The target is a DUF3299 domain-containing protein from Rhodobacterales.

Target sequence: MHRRHLLMTLPFLAAPALVRAAPGDADAPIKVRDLYTRARGFSDLAQARDGRRISVSGYMAPPLKAQSRFFVLTGRPMAVCPFCESDAEWIEDILPVQTKRIVDPVYYTVGIAARGVLNLGSFTDPETGFVGQMRLTDASFDN

Starting antibody Fv, numbered sequentially along each chain: VH: DVQLQESGPSLVKPSQTLSLTCSVTGDSVSSGYWSWIRKFPGNRLEYMGFVYFGGIKFYNPSLKSRISITRDTSKNQYYLDLNSVTTEDTATYYCANGSLRYWGQGTLVTVSA VL: DIVLTQSPATLSVTPGNSVSLSCRASQSIESRLHWYQQKSHESPRLLIKYASTLESGIPSRFSGSGSGTDFTLSINSVETEDFGMYFCQQNLLMPFTFGGGTKLEIK

A model of the two together, with the target as the first chain:
């Protein structure tokens, strides 16, 4: 529980403000960084959700390969393909996403939610050659 | 001022693992990308893949999971392992940095019975 | 994979003349096209990065142009040391790919 420091303190919380999502939505998007510990291991949240369908918010990195069922979700917008430029800043908060259908790319500044089955452990994506430590499978996204 | 140098065997038998070392000076393998490229007889170049910190790598799918690229930051080296080689893997192998600006001298590896 | 097609395969030229080498991509690679020279028994040498930016230390007789799918390497007044192989390379999408090369030889 202690990794979840974002307490929704105030749906009871903020009168003026605002339109808020319905309370109690267990399917609310998780942030990419919530899947990692500071030591870059799997967080308690990631371990609890392994094998389960989750929703993760972030941004679509520029594509590695045209016409593939794969993209990388990043915790912040990245203007440069993290796999194509040696001088590009890498964002350590990434989540590989293996989609049901060929990805129709969105611009890297557009916030999206990726939905799929969380799989912990090393993998190689057969279409792109990406090697990672966790992924969403059977996934889709919307913006 | 970045220098890369390949080392390893020049002859490998079919079905064995081809193993090469790249020694880097003037930069650290713990930052940036570090690549392997090969050039076949007939001047065809193939990008094989890279290693990056944090367990992130790329392997060209054409190599069908036969490839492993690893590094040792304490030695400032990174490595190529190519499993189950055939005569079609005969090539000159180069290590290079991620931008492909700095290349090693290349090492010819012949796969022959 | 993005295919880069270089033409001609071989180009014979008398030193002092100017030449142009073509690289065509199978899809738009924006300006993410790079040119390399490789002489016999040497490793590739970067000449032009990002279609048109001359690499430090490369003579100004080399220049590059193009974007999208069609790219050109130009050599004004070819010198004897310019003979060898020329490769284009793209870094828009993985895997990075190379053209088949153009051999520049003395006529």
């Amino acid at each position: 529980m202690h990794r979840r420091h974002l307490l929704m303190t105030l749906p009871f919380l903020a009168a003026p403000a605002l339109v808020r999502a319905a309370p109690g939505d267990a399917d609310a998007p998780i942030k990419v960084r919530d899947l990692y510990t500071r030591a870059r291991g799997f967080s308690d949240l990631a371990q609890a959700r392994d094998g389960r369908r989750i929703s993760v918010s972030g941004y679509m990195a520029p594509p590695l390969k045209a016409q593939s069922r794969f993209f990388v979700l990043t915790g912040r917008p990245m203007a440069v393909c993290p796999f194509c430029e040696s001088d590009a800043e890498w964002i350590e908060d990434i989540l590989p996403v293996q989609t049901k259908r060929i990805v129709d790319p969105v611009y890297y500044t557009v916030g999206i939610a990726a939905r799929g089955v969380l799989n912990l452990g090393s993998f190689t994506d057969p279409e792109t050659g990406f090697v990672g430590q966790m992924r969403l499978t059977d996934a889709s996204f919307d913006n | 001022d970045v220098q890369l140098q390949e080392s390893g065997p020049s002859l490998v038998k079919p079905s064995q693992t081809l193993s090469l070392t790249c020694s880097v000076t003037g930069d650290s393998v713990s930052s940036g990308y570090w690549s392997w490229i090969r050039k076949f007889p007939g001047n065809r170049l193939e990008y094989m893949g890279f290693v990056y910190f944090g367990g992130i790598k790329f392997y060209n799918p054409s190599l069908k999971s036969r490839i492993s690229i690893t590094r040792d930051t304490s030695k400032n080296q990174y490595y190529l392992d190519l499993n189950s080689v055939t005569t079609e893997d005969t090539a000159t192998y180069y290590c290079a940095n991620g931008s492909l600006r700095y290349w090693g001298q290349g090492t010819l590896v012949t796969v022959s019975a | 994979d993005i295919v880069l097609t270089q033409s001609p395969a071989t180009l014979s030229v008398t030193p002092g003349n100017s030449v142009s080498l073509s690289c065509r991509a199978s899809q738009s690679i924006e300006s993410r096209l790079h040119w390399y020279q490789q002489k016999s028994h040497e490793s590739p040498r970067l000449l032009i990065k990002y279609a048109s930016t001359l690499e430090s230390g490369i003579p100004s007789r080399f220049s590059g142009s193009g974007s999208g799918t069609d790219f050109t390497l130009s050599i004004n007044s070819v010198e004897t040391e310019d003979f060898g192989m020329y490769f284009c390379q793209q870094n828009l999408l993985m895997p990075f790919t190379f053209g088949g090369g153009t051999k520049l030889e003395i006529k």

All structures and outcomes here are predictions from a structural model, and none has been verified by measurement.

VH F58, in CDR-H2, lies against target T128 and G129. How does the mutant VH F58->A compare with the starting design?

Prediction: It scores far below the start, and the model finds no reliable way to place it on the target. Alanine removes the whole ring, which probably supplies a broad surface for this exposed stretch of target backbone to rest on.

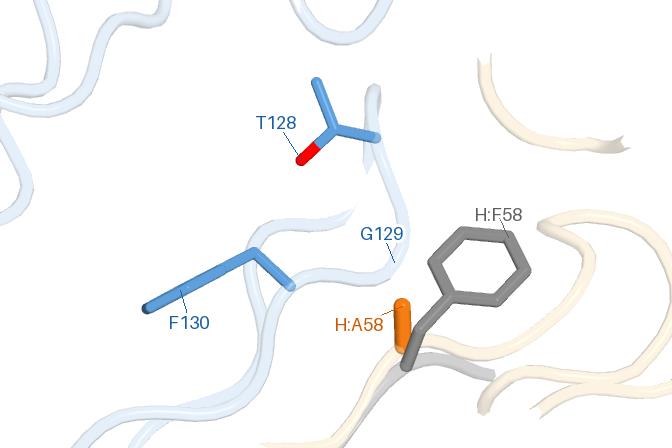
VH F58->A is overlaid on the earlier pose near target T128, G129 and F130, with the old side chain gray, the new one orange and the target blue. Only one of the repeated predictions is pictured each time, with dashes for its possible hydrogen bonds; some don't hold up in repeat predictions, and the text doesn't count them.

VL L93, in CDR-L3, rests on the target loop L64, K65 and A66. What follows from VL L93->I?

Prediction: The mutant falls far below the start, with no dependable bound structure. Isoleucine is as large and as hydrophobic as leucine, so shape is the likely cause: it branches right beside the backbone, where it may crowd the loop.

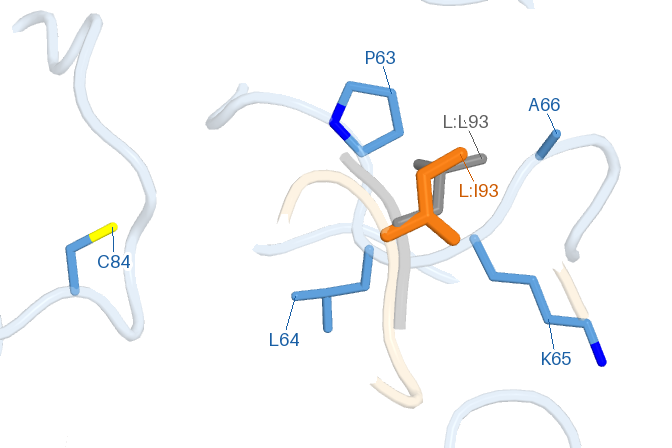
VL L93->I is shown with target P63, L64, K65, A66 and C84.

At the same contact with target L64, K65 and A66, how does VL L93->F fare?

Prediction: It scores above the start and becomes the current lead. The phenylalanine touches the same residues as the leucine. Like leucine, it branches only farther from the backbone, and its flat ring probably covers the loop more fully.

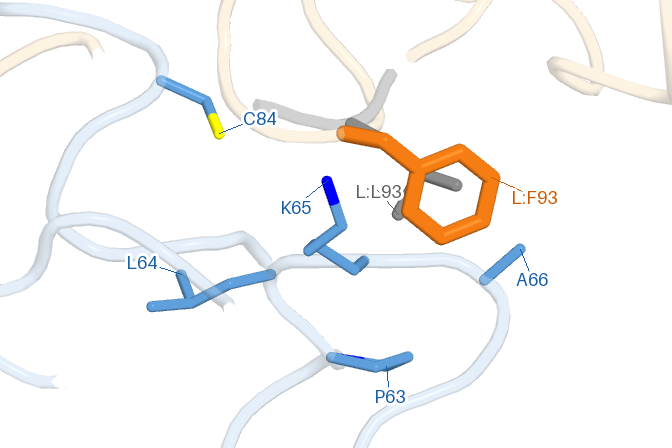
VL L93->F is shown with target P63, L64, K65, A66 and C84.

VH G98, in CDR-H3, only grazes target S86. What does VH G98->Y do to the current lead?

Prediction: This mutant lands far below it, and its placement on the target is uncertain. A wide, rigid ring may not fit between CDR-H3 and the target loop around S86.

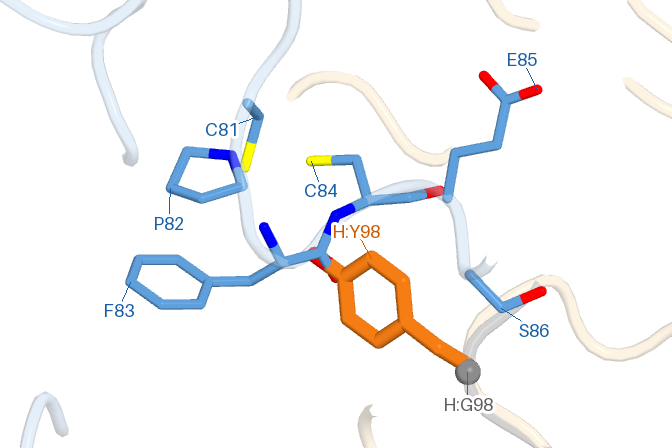
VH G98->Y is overlaid on the earlier pose beside target residues C81 through S86.

The ring of VH F58 meets target T128 and G129. What happens with VH F58->V?

Prediction: The result is far below the current lead, again without a trustworthy complex. Valine and alanine both fail here, which suggests that a small hydrophobic group cannot replace the reach and flat face of the ring.

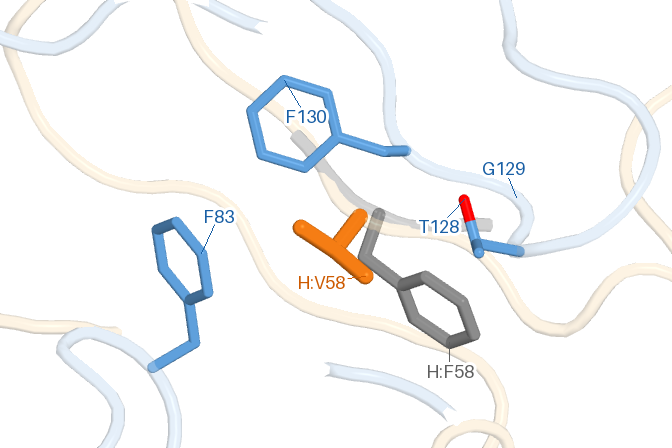
VH F58->V is overlaid on the earlier pose near target F83, T128, G129 and F130.

With VH G98 making only its faint contact with target S86, how does VH G98->K compare?

Prediction: It scores above the current lead and replaces it. The lysine lies along target E85 and S86 and hydrogen bonds to the E85 backbone. Elsewhere, the VH G55 backbone gains a hydrogen bond to target Q133, while VH Y33 stops packing against E85. A slim, flexible chain can probably enter where tyrosine cannot, and its positive charge should suit a target loop carrying E85, D87 and E89.

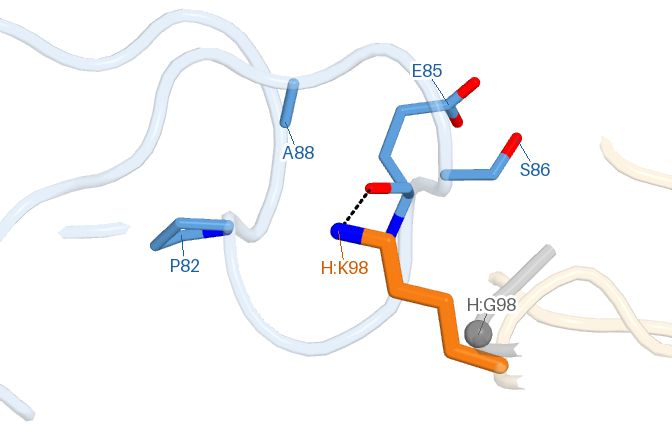
VH G98->K is shown with target P82, E85, S86 and A88.

VH Y52, in CDR-H2, leans on target W90. What is the effect of VH Y52->I?

Prediction: The mutant scores about level with the current lead, so the tyrosine stays. Isoleucine still touches W90, and VH I56 now joins it. The bond from VH G55 to target Q133 goes, as does the packing of VL Y50 on target E85. W90 appears to accept an aliphatic partner as readily as an aromatic one.

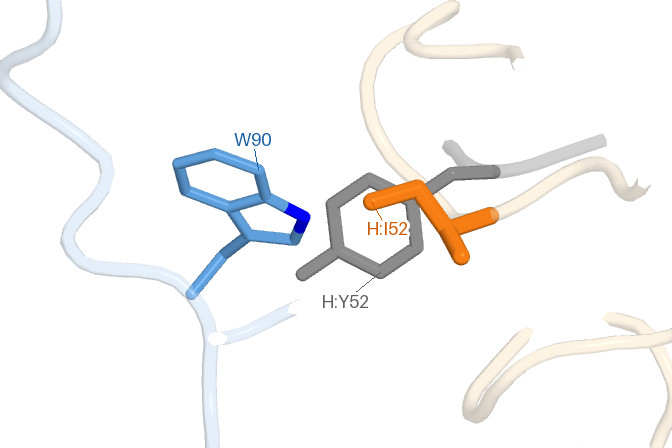
VH Y52->I is shown with target W90.

VL F96, in CDR-L3, sits against target C84. Where does VL F96->I leave the design?

Prediction: It is roughly even with the current lead and is not kept. Isoleucine makes no lasting target contact, but VL N91 takes over at C84. VL M94 picks up target F83 and stops packing on L64, while VH Y33 loses F83. Neighbors seem able to compensate for the missing ring.

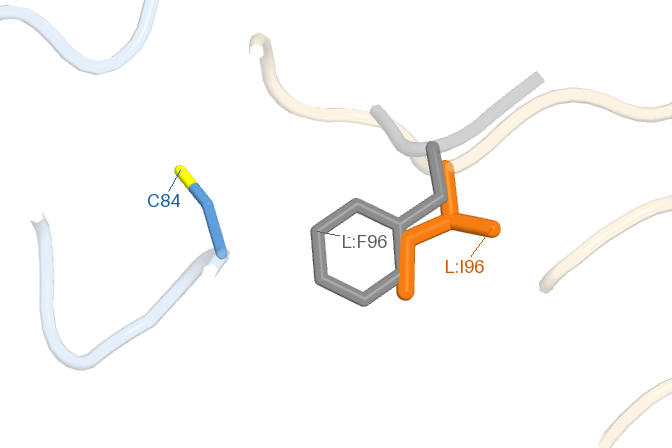
VL F96->I is shown with target C84.

Starting from that same contact between VL F96 and target C84, what does VL F96->K bring?

Prediction: This mutant scores above the current lead and takes its place. Lysine keeps the C84 contact, and the VL M94 backbone gains a hydrogen bond to target K65, although VH F58 slips off target T128. Lysine's long hydrocarbon stem probably preserves packing that the shorter isoleucine loses, while bringing an amine near the backbone of an acidic loop.

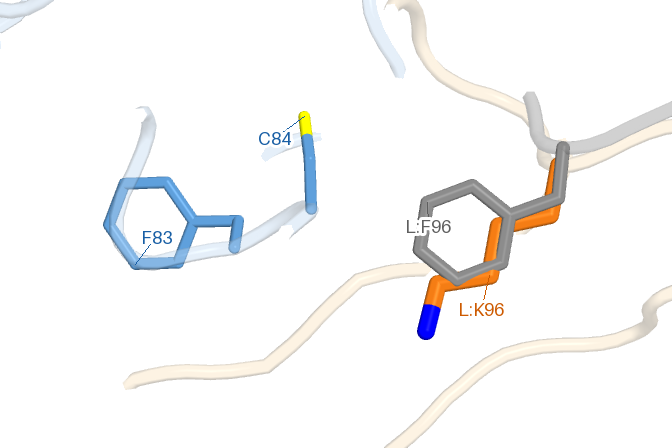
VL F96->K is shown with target F83 and C84.

In CDR-H2, VH I56 nestles among target F83, I94 and F130. VH Y59 touches target V131 and shares a backbone hydrogen bond with G129. How does VH I56->K/Y59->L fare?

Prediction: The pair scores far below the current lead, and no convincing complex emerges. Putting a charge into a hydrophobic cluster is a plausible cause, as is losing the tyrosine ring beside V131. Neither edit is tested alone, so their effects cannot be separated.

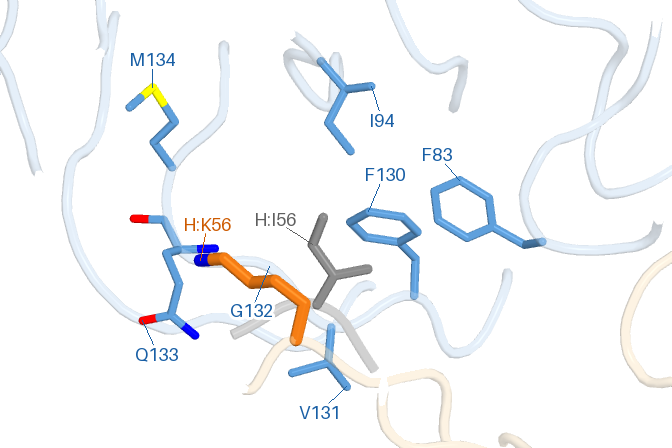
VH I56->K is overlaid on the earlier pose near target F83, I94 and F130 through M134.

VL L92, in CDR-L3, just brushes target P63 and C84. What comes of VL L92->Y?

Prediction: It about matches the current lead, which stays in place. The tyrosine only skims C84. VL F93 gains contact with target P63, but the bond from VL M94 to target K65 disappears. The side chain at VL 92 probably lies too far out for extra bulk to matter.

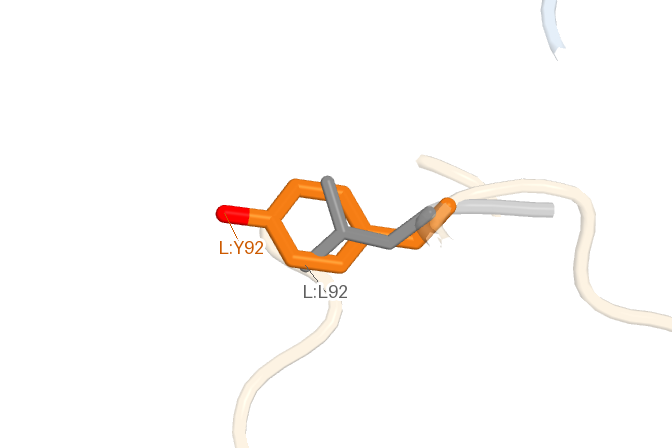
VL L92->Y is shown, with no target residue near enough to draw.

VH K57, in CDR-H2, touches target V131 and pairs with it through a backbone hydrogen bond. What happens with VH K57->G?

Prediction: The mutant scores on a par with the current lead and is set aside. Glycine gives up the side-chain contact but keeps the hydrogen bond, suggesting that this position works mainly through its backbone.

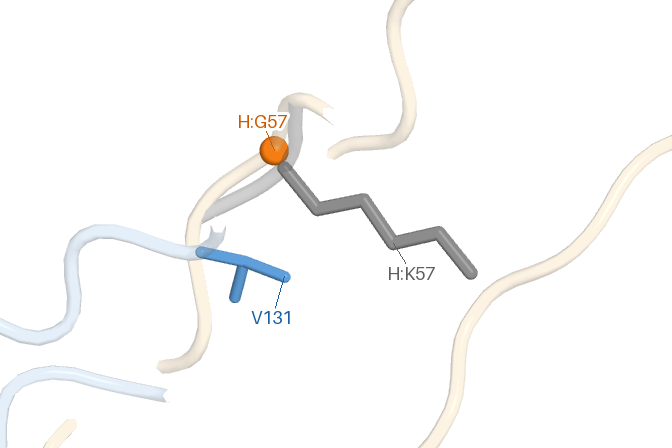
VH K57->G is shown with target V131.

VH K57 contacts target V131 through both side chain and backbone, while VL Y50, in CDR-L2, packs against target E85 and hydrogen bonds to it. How does VH K57->M/VL Y50->L compare?

Prediction: There is little to choose between it and the current lead, and neither edit is adopted. Methionine keeps both kinds of contact with V131. Leucine loses hold of E85, but VL H34 forms a hydrogen bond to that glutamate instead. VH Y33 also bonds to the backbone of target F83, and VH S31 reaches target W90. These gains may offset the lost tyrosine.

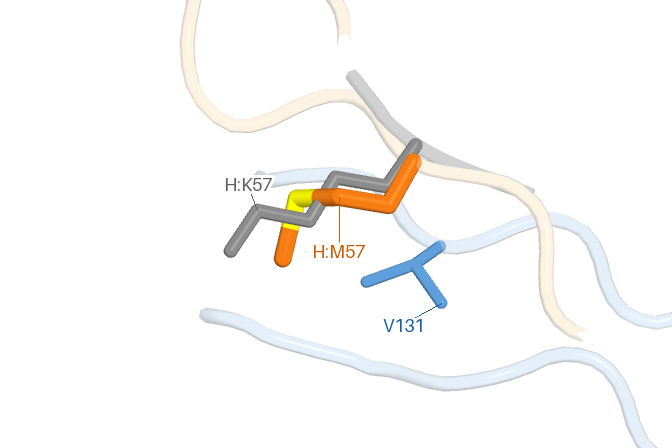
VH K57->M is shown with target V131.

VH F50, in CDR-H2, presses on target F83, and VH K57 has its packing and backbone bond with target V131. What is the result of VH F50->M/K57->G?

Prediction: The mutant scores above the current lead and succeeds it, with both edits carried forward. Methionine keeps the F83 contact and glycine keeps the bond to V131. VL M94 now packs on F83 too but loses its bond to target K65, and VH F53 leaves target W90. Since VH K57->G alone makes little difference, the gain probably comes from the methionine or from the combination. A flexible side chain may let F83 settle more comfortably between VH and VL.

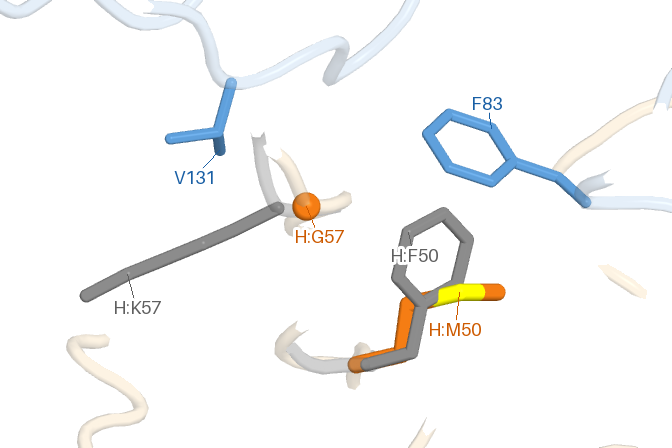
VH F50->M/K57->G is shown with target F83 and V131.

In the current lead, VL Y50 rests against target E85. What does VL Y50->R do?

Prediction: It scores about the same and is not retained. Arginine makes only glancing contact with target E85 and S86, and no salt bridge appears. A nearby opposite charge seems to add little unless the side chain is placed to engage it.

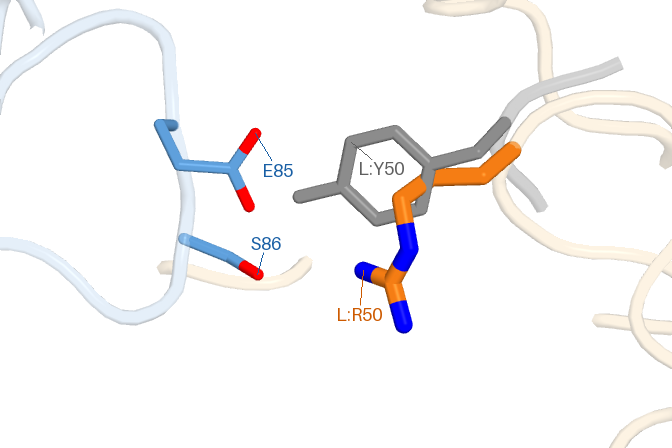
VL Y50->R is shown with target E85 and S86.

VH G57 meets target V131 through a backbone hydrogen bond. How does VH G57->V turn out?

Prediction: It scores far below the current lead, and the glycine stays. Valine keeps the hydrogen bond and adds packing on V131, and VL M94 regains its bond to target K65, so the contacts do not explain the drop. Lysine, methionine and glycine are all tolerated here, which hints that branching beside the backbone strains the local fit.

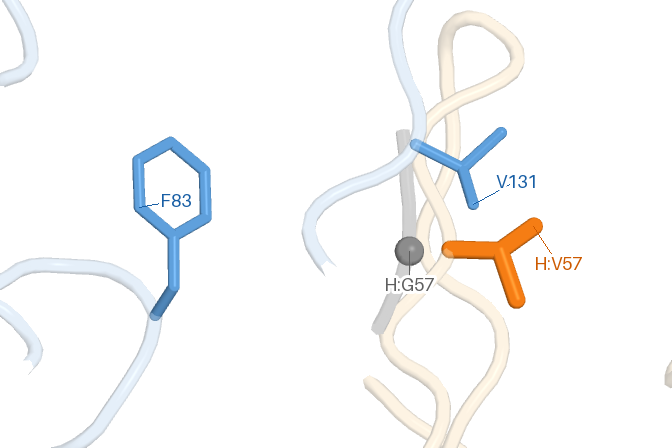
VH G57->V is shown with target F83 and V131.

The best design overall combines VH F50->M/K57->G/G98->K with VL L93->F/F96->K. It scores far above the start, and its interface is modelled with confidence.

Final sequence: VH: DVQLQESGPSLVKPSQTLSLTCSVTGDSVSSGYWSWIRKFPGNRLEYMGMVYFGGIGFYNPSLKSRISITRDTSKNQYYLDLNSVTTEDTATYYCANKSLRYWGQGTLVTVSA VL: DIVLTQSPATLSVTPGNSVSLSCRASQSIESRLHWYQQKSHESPRLLIKYASTLESGIPSRFSGSGSGTDFTLSINSVETEDFGMYFCQQNLFMPKTFGGGTKLEIK

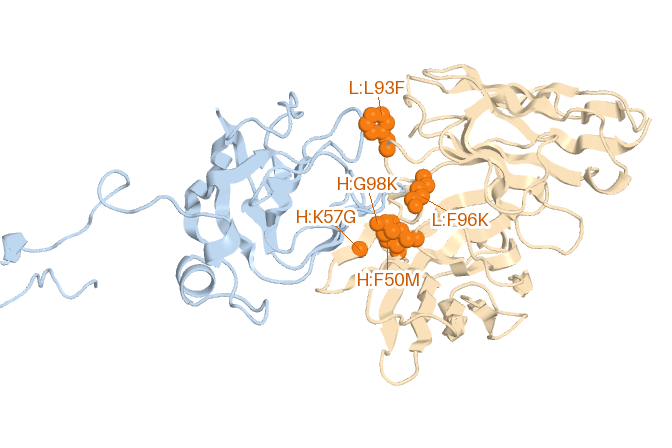
The final complex has the target in pale blue and the binder in pale orange, with side chains that differ from the start as orange spheres.

Against this target, the predictions favor a hydrophobic surround for F83, supplied by VH Y33, M50, I56 and F58 together with VL M94. Beside it, CDR-H2 runs along the target strand, with backbone hydrogen bonds from VH G55 to Q133, VH G57 to V131 and VH Y59 to G129. The model prefers a large ring at VH 58 and glycine or an unbranched chain at VH 57. VH I56 and Y59 are safest left alone, though the evidence covers only their joint replacement.

On the target's acidic loop, the predictions favor long, flexible lysines that reach the backbone. In the final model, VH K98 hydrogen bonds to the backbone of target S86 and A88, and VL K96 to that of F83. The target loop from L64 to A66 is best served by phenylalanine at VL 93, next to the backbone bond between VL M94 and L64. VH 52, VL 50 and VL 92 accept the changes tried with little effect.

The predictions argue against small side chains at VH 58, tyrosine at VH 98, and branching next to the backbone at VH 57 or VL 93. They also caution against judging an edit by added contacts, since a mutant can touch more of the target and still score far lower.